Mutations in a minibinder against a Spirosomataceae acyl carrier protein

The target is acyl carrier protein/NADH dehydrogenase (ubiquinone) 1 alpha/beta subcomplex 1 from Spirosomataceae.

Target sequence: MKFNTSTLTQFLSRNFYINPRLISPQKRFYADLGMNSLEFLEVVVYLENTYGITLPDNEIDKVQTIRQLSELIEANLIAVEA

Starting binder sequence: SQLDQEAALKAEMQAIFKRMRELLTQIVGGQAALAANGPDGEIIASIRRKKKELYALSIEYDAVREERLRKVAARLAQ

A model of the two together, with the target as the first chain:
Amino acid sequence: MKFNTSTLTQFLSRNFYINPRLISPQKRFYADLGMNSLEFLEVVVYLENTYGITLPDNEIDKVQTIRQLSELIEANLIAVEA
Amino acid sequence: SQLDQEAALKAEMQAIFKRMRELLTQIVGGQAALAANGPDGEIIASIRRKKKELYALSIEYDAVREERLRKVAARLAQ
Repeated sequence: MKFNTSTLTQFLSRNFYINPRLISPQKRFYADLGMNSLEFLEVVVYLENTYGITLPDNEIDKVQTIRQLSELIEANLIAVEA
Repeated sequence: SQLDQEAALKAEMQAIFKRMRELLTQIVGGQAALAANGPDGEIIASIRRKKKELYALSIEYDAVREERLRKVAARLAQ
């Protein structure tokens, strides 16, 4: 299953009504996109369910930006498929 | 120390977030059960209680997060 930042951008735009041209890999979920913790959790759980993975809590704590979340998902997809 | 206080706040955030994840997982599970088996008053009531707890925890998490950010900023300014 293919995953990239474009997939995450599309989800954020549709579900949080953020202009996709304002979404870029360096944007931070809390500081730049104005999300609260519940909204961020919803993003995490949506991605986990969509891709059939479970992201470690200690790795989620390190995520601040769109790029960081995308990289975490990619790493966990590779581990599951290996 | 100031770093100990920051670490304690981060640990608190981690505990709250873990509970929030557990609640959301349970809410999603209850919603799936309703979709599969039809309305159930106990499941509906349970989901409502969990949503209230989840919302309260998210407020607490955000408050602790803001407090930790203030301490980090104050430390870096010195």

Every structure and every effect on binding described here comes from computation rather than experiment.

(1) The starting binder, the first template, receives F17Y and Y61L. Its Phe17, in helix 1, rests against target Phe40, Leu41 and Ile60, and its Tyr61, in helix 2, against target Ser37. In this variant, the predicted hold on the target is far weaker. No reliable pose emerges. A hydroxyl at 17 may suit the nonpolar patch poorly, although Y61L could also be responsible.

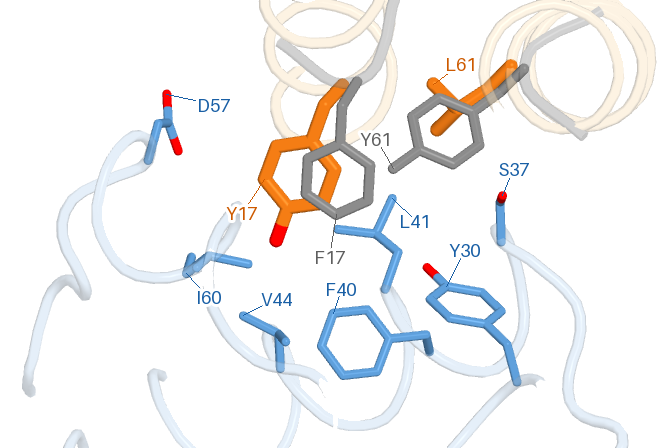
F17Y and Y61L (old side chains gray, new orange) with target residues in blue, including Ser37, Phe40, Leu41 and Ile60. Only one of the repeated predictions is pictured each time, with dashes for its possible hydrogen bonds; some don't hold up in repeat predictions, and the text doesn't count them.

(2) R48E and V64T alter two helix 2 residues that make no lasting contact with the target. What they produce is tighter predicted binding, and the variant becomes the template. Neither new residue engages the target, so the contacts leave the gain unexplained.

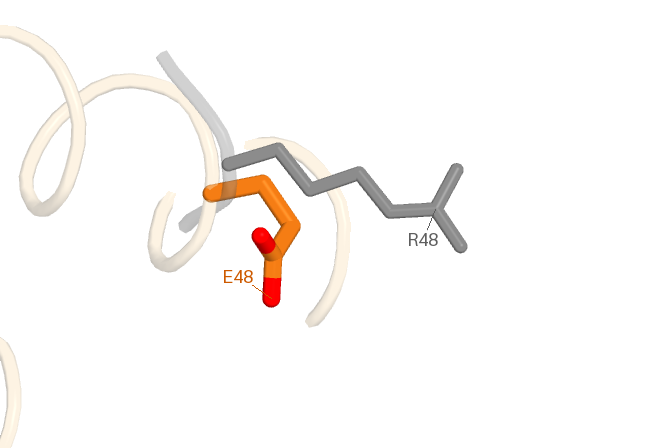
R48E, with no target residue near enough to be drawn.

(3) Q14R replaces a helix 1 glutamine hydrogen-bonded to target Asp61, and F17W enlarges the ring on the nonpolar patch. With both in place, predicted binding rises, and both are carried forward. Arg14 forms a salt bridge with target Asp61, while binder Lys10 goes from bridging that residue to simply touching it. Trp17 keeps the patch and adds a hydrogen bond to target Asp57. Either pairing with these acidic residues could account for the gain.

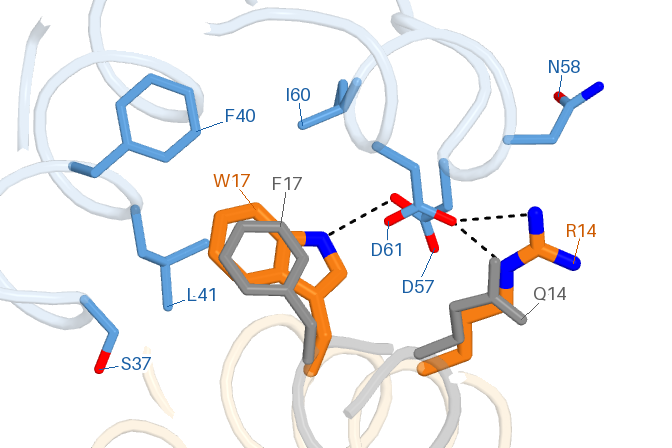
Q14R and F17W near target Phe40, Leu41, Asp57, Ile60 and Asp61.

(4) W17Y changes that ring again, alongside R21S and R65W. Binder Arg21, in helix 1, forms salt bridges with target Glu48 and Asp57, touches Leu41 and hydrogen-bonds to the Leu55 backbone. Binder Arg65, in helix 2, lies against target Tyr30. Versus the template, the variant is predicted to bind far worse. The complex cannot be modelled with confidence, perhaps because three contact points change at once.

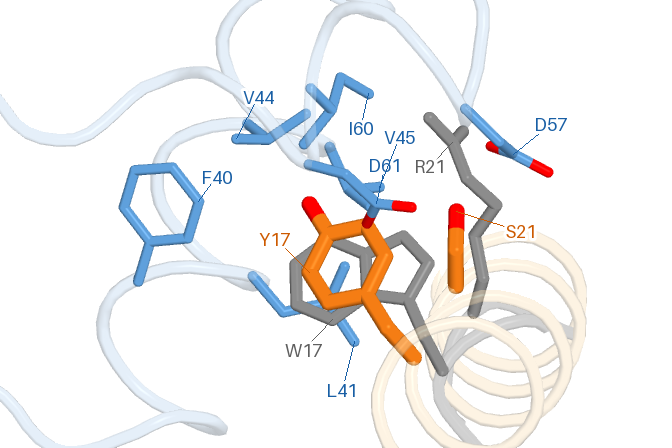
W17Y and R21S near target Phe40, Leu41, Asp57 and Ile60.

(5) S58L and R65V affect helix 2, where Ser58 touches target Leu38 and makes a backbone hydrogen bond to target Ser37, and Arg65 meets target Tyr30. The expectation is that the pair greatly weakens binding. Leu58 keeps only the Leu38 contact, Val65 does not reach the target, and binder Asp62 loses its bond to the Ser37 backbone. Helix 2 probably sits less securely.

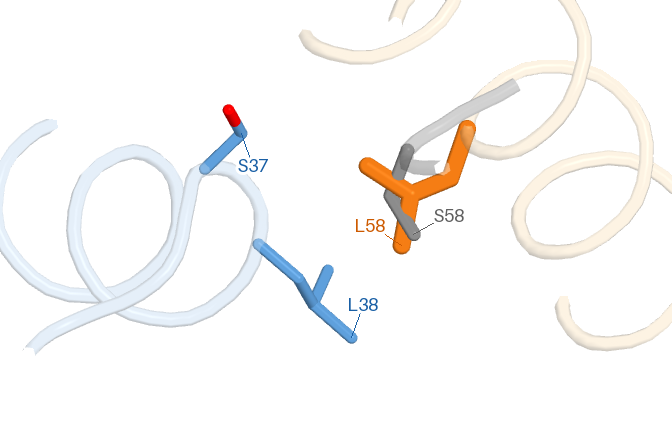
S58L beside target Ser37 and Leu38.

(6) W17I removes the ring from the nonpolar patch, and V28T alters a helix 1 residue that grazes target Asn49. The change seems to hurt predicted binding badly. Threonine leaves the marginal contact as it was, but Ile17 retains only target Leu41. A short, branched side chain apparently cannot span the patch.

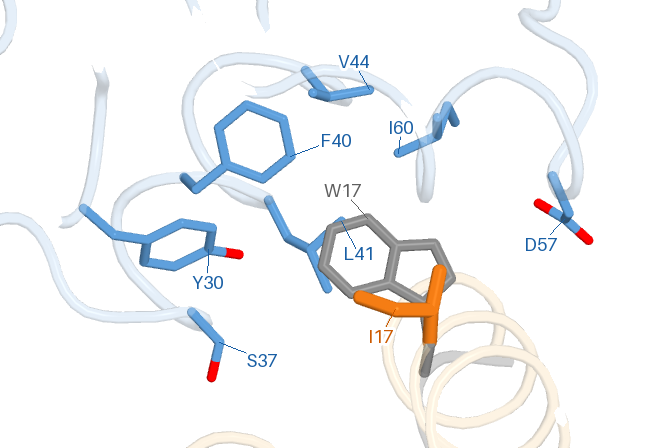
W17I near target Phe40, Leu41, Asp57 and Ile60.

(7) K10L, K18R and V28M lie along helix 1, where Lys10 touches target Asp61, Lys18 has no stable partner and Val28 skims target Asn49. In this variant, the computed hold on the target is essentially unchanged, and the template stays. Leu10 scarcely reaches Asp61, Arg18 remains free and Met28 meets target Val45. These positions may be peripheral, or their effects may cancel.

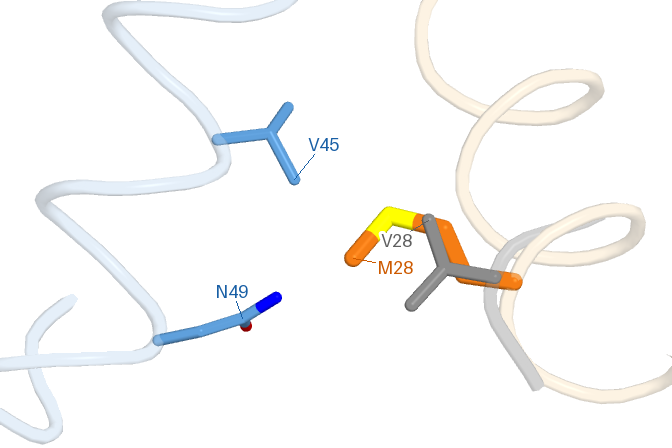
V28M beside target Val45 and Asn49.

(8) R14Y replaces the arginine paired with target Asp61, and W17F replaces the indole bonded to target Asp57. The result is weaker predicted binding. Tyr14 lies across target Asp57, Asn58 and Asp61 without a salt bridge, and Phe17 covers the patch without the hydrogen bond. The added packing apparently does not make up for the lost polar interactions.

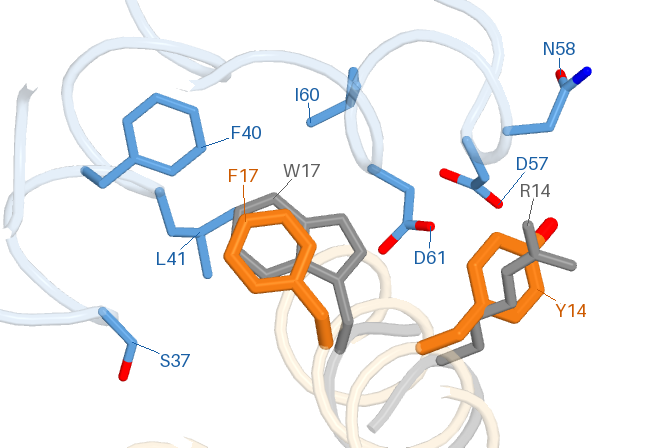
R14Y and W17F near target Phe40, Leu41, Asp57, Asn58 and Asp61.

(9) K10G and R65E remove basic side chains that touch target Asp61 and Tyr30, respectively. With them in place, modelled binding falls sharply. Neither new residue holds a contact, and binder Arg14 loses its salt bridge. Glycine may destabilize helix 1, and the more negative charge may suit this acidic site poorly.

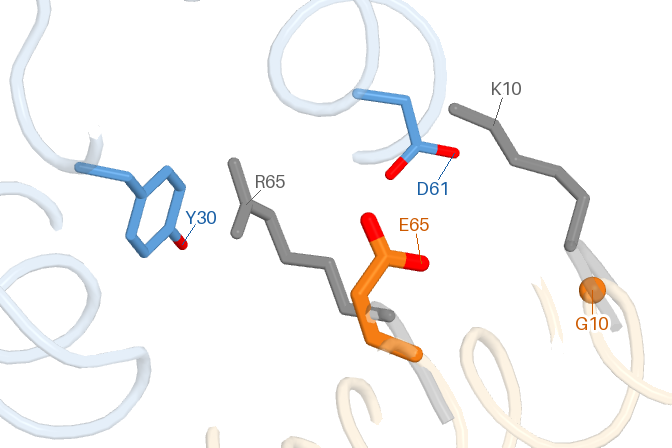
K10G and R65E with target Asp61 and Tyr30.

(10) Y61L and D62N change helix 2 neighbours that both touch target Ser37, with Asp62 hydrogen-bonding to its backbone and side chain. Against the template, the variant is computed to bind far worse. Leu61 still touches the serine, but Asn62 disengages and binder Ser58 loses its backbone bond. A neutral amide is probably a poorer acceptor here than a carboxylate, though Y61L may contribute.

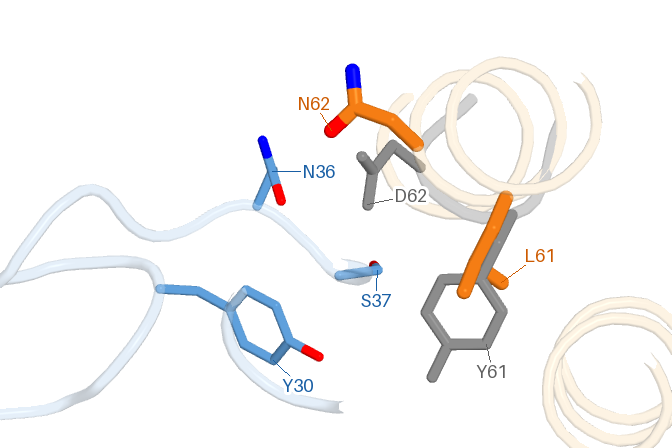
Y61L and D62N near target Tyr30, Asn36 and Ser37.

(11) K18Y replaces a lysine without a stable partner, and D62E lengthens the acid bonded to target Ser37. These mutations are expected to weaken binding greatly. Glu62 keeps both hydrogen bonds and Tyr18 reaches target Asp57, but binder Trp17 no longer packs against target Asp57 or Ile60. The longer acid may shift the binder, or the tyrosine may crowd its neighbour.

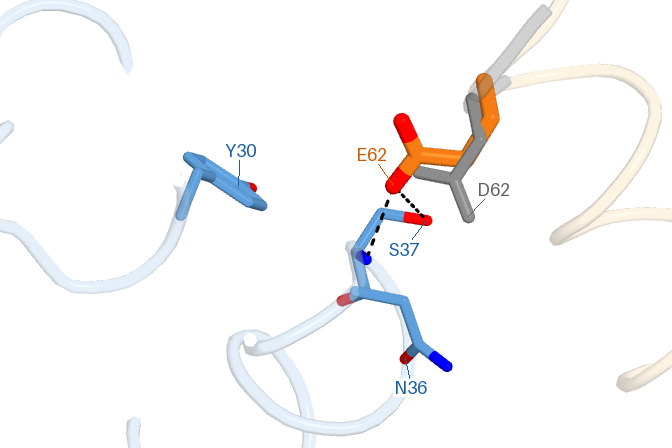
D62E near target Tyr30, Asn36 and Ser37.

(12) R21A truncates the arginine bridging target Glu48 and Asp57, and L54V shortens a helix 2 residue on target Leu38. In the model, the change appears to do substantial harm. Val54 keeps its contact, whereas Ala21 only brushes target Leu41 and Val45. The lost polar network at 21 is the likelier cause.

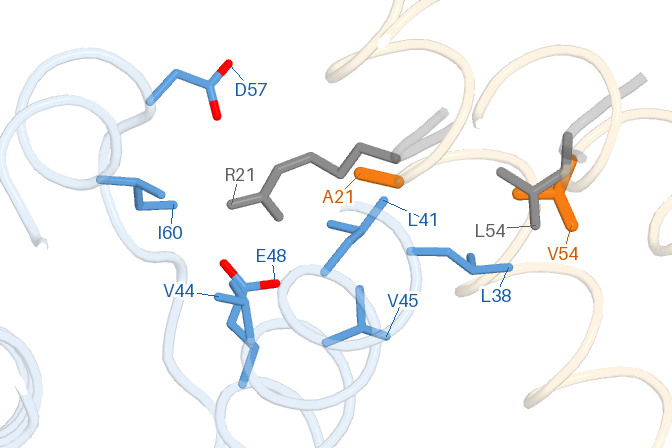
R21A and L54V near target Leu38, Leu41, Glu48 and Asp57.

(13) R21F and S58W put aromatic rings in place of that arginine and of the serine beside target Ser37 and Leu38. In this variant, the modelled hold on the target is much weaker. No dependable pose is found. Phenylalanine cannot hydrogen-bond to the target's acids as arginine does, and tryptophan may be too bulky at 58.

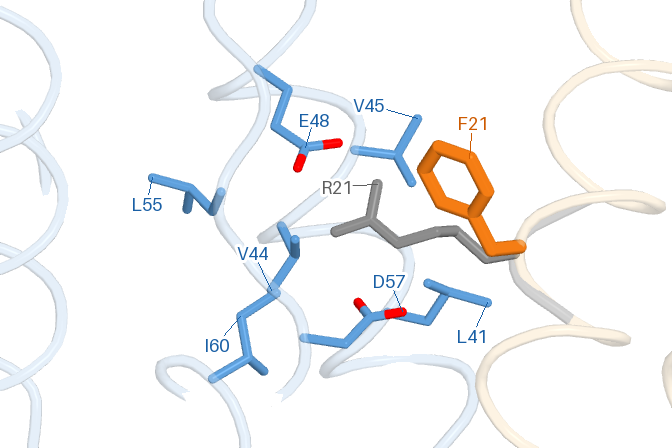
R21F, overlaid on the template's pose, near target Leu41, Glu48, Leu55 and Asp57.

(14) M20L changes a helix 1 methionine lying on target Ser37 and Leu41, and D62Q changes the aspartate that grips Ser37. What the pair produces is far weaker predicted binding. Leu20 keeps only Leu41, Gln62 misses the Ser37 backbone, and binder Arg14 and Ser58 lose their polar links. Loosening around the target's serine may disturb the wider interface.

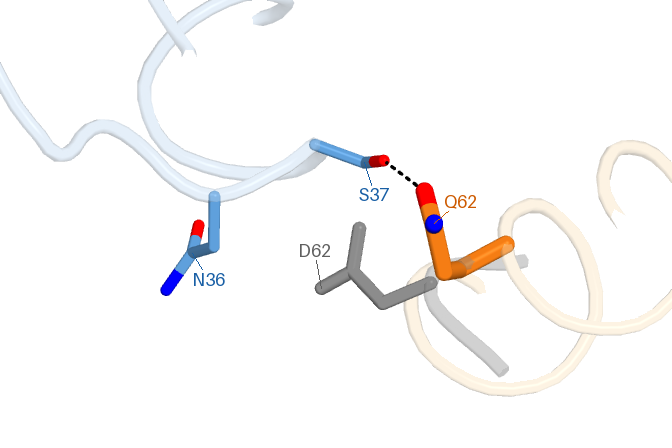
D62Q beside target Asn36 and Ser37.

(15) R14W and D62L replace the charged partners of target Asp61 and Ser37. With both in place, computed binding falls steeply. Trp14 rests on target Asp57 and Asn58 instead, Leu62 has no lasting contact, and binder Ser58 again loses its backbone bond. Removing polar anchors from both helices plausibly explains the drop.

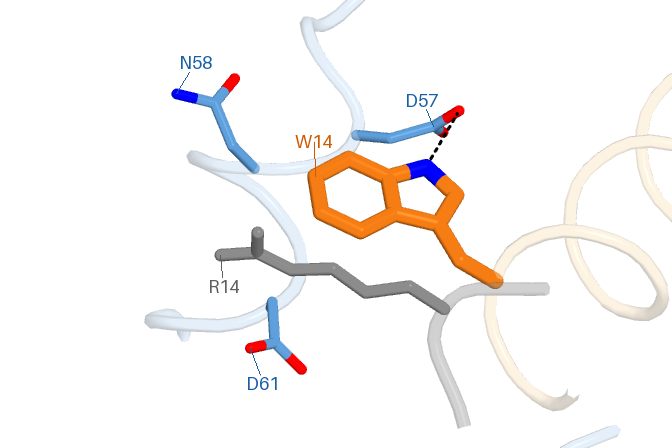
R14W near target Asp57, Asn58 and Asp61.

(16) W17F shrinks the ring on the nonpolar patch, R21H replaces the arginine between target Glu48 and Asp57, and I59R alters a helix 2 residue with no stable contact. Versus the template, this variant is predicted to bind better, and it becomes the new template. His21 hydrogen-bonds to both acids and touches target Leu41, Phe17 covers the patch, and Arg59 stays free. Binder Lys10 regains its salt bridge to target Asp61, and binder Tyr55 meets target Leu38. A compact residue that still serves both acids may improve the fit, but no mutation is tested alone.

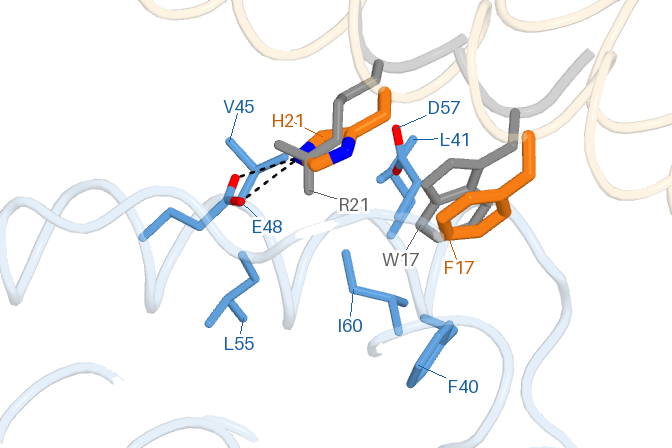
W17F and R21H near target Phe40, Leu41, Glu48, Asp57 and Ile60.

(17) F17W and Y61H exchange the rings on the nonpolar patch and on target Ser37. The prediction is that they leave binding about the same, so the template is kept. Trp17 hydrogen-bonds to target Asp57 and His61 to target Ser37, while binder Ser58 loses its backbone bond. The gains and the loss may balance.

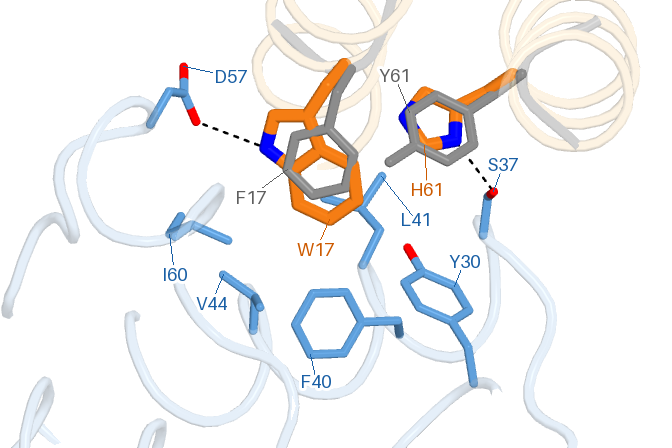
F17W and Y61H near target Ser37, Phe40, Leu41, Asp57 and Ile60.

The best design is variant 16, which carries Q14R, R21H, R48E, I59R and V64T. It is predicted to bind far better than the starting binder, and its interface is modelled with confidence.

Final sequence: SQLDQEAALKAEMRAIFKRMHELLTQIVGGQAALAANGPDGEIIASIERKKKELYALSREYDATREERLRKVAARLAQ

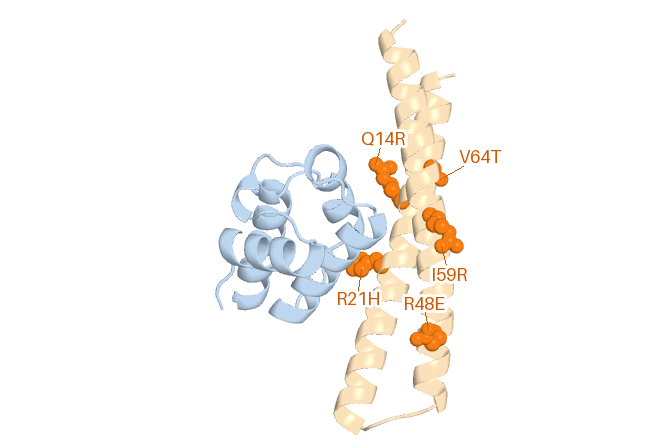
The final complex, with the target pale blue, the binder pale orange and side chains that differ from the start as orange spheres.

On binder helix 1, the predictions favor phenylalanine or tryptophan at 17 to cover target Phe40, Leu41 and Ile60, with nonpolar Met20 and Leu24 alongside. They favor histidine or arginine at 21 to engage target Glu48 and Asp57, and positive charge near target Asp61, particularly arginine at 14. On helix 2, they favor aspartate at 62, a small residue at 58 and tyrosine or histidine at 61 around target Ser37. Binder Leu54 and Tyr55 cover target Leu38, and binder Arg65 covers target Tyr30.

Because every variant combines mutations, individual penalties are inferred. The predictions most consistently disfavor replacing binder Asp62, even with asparagine or glutamate, and placing serine, alanine or phenylalanine at 21. They also argue against tyrosine or isoleucine at 17, aromatic residues at 14, bulk at 58, leucine at 61 and the loss of Arg65.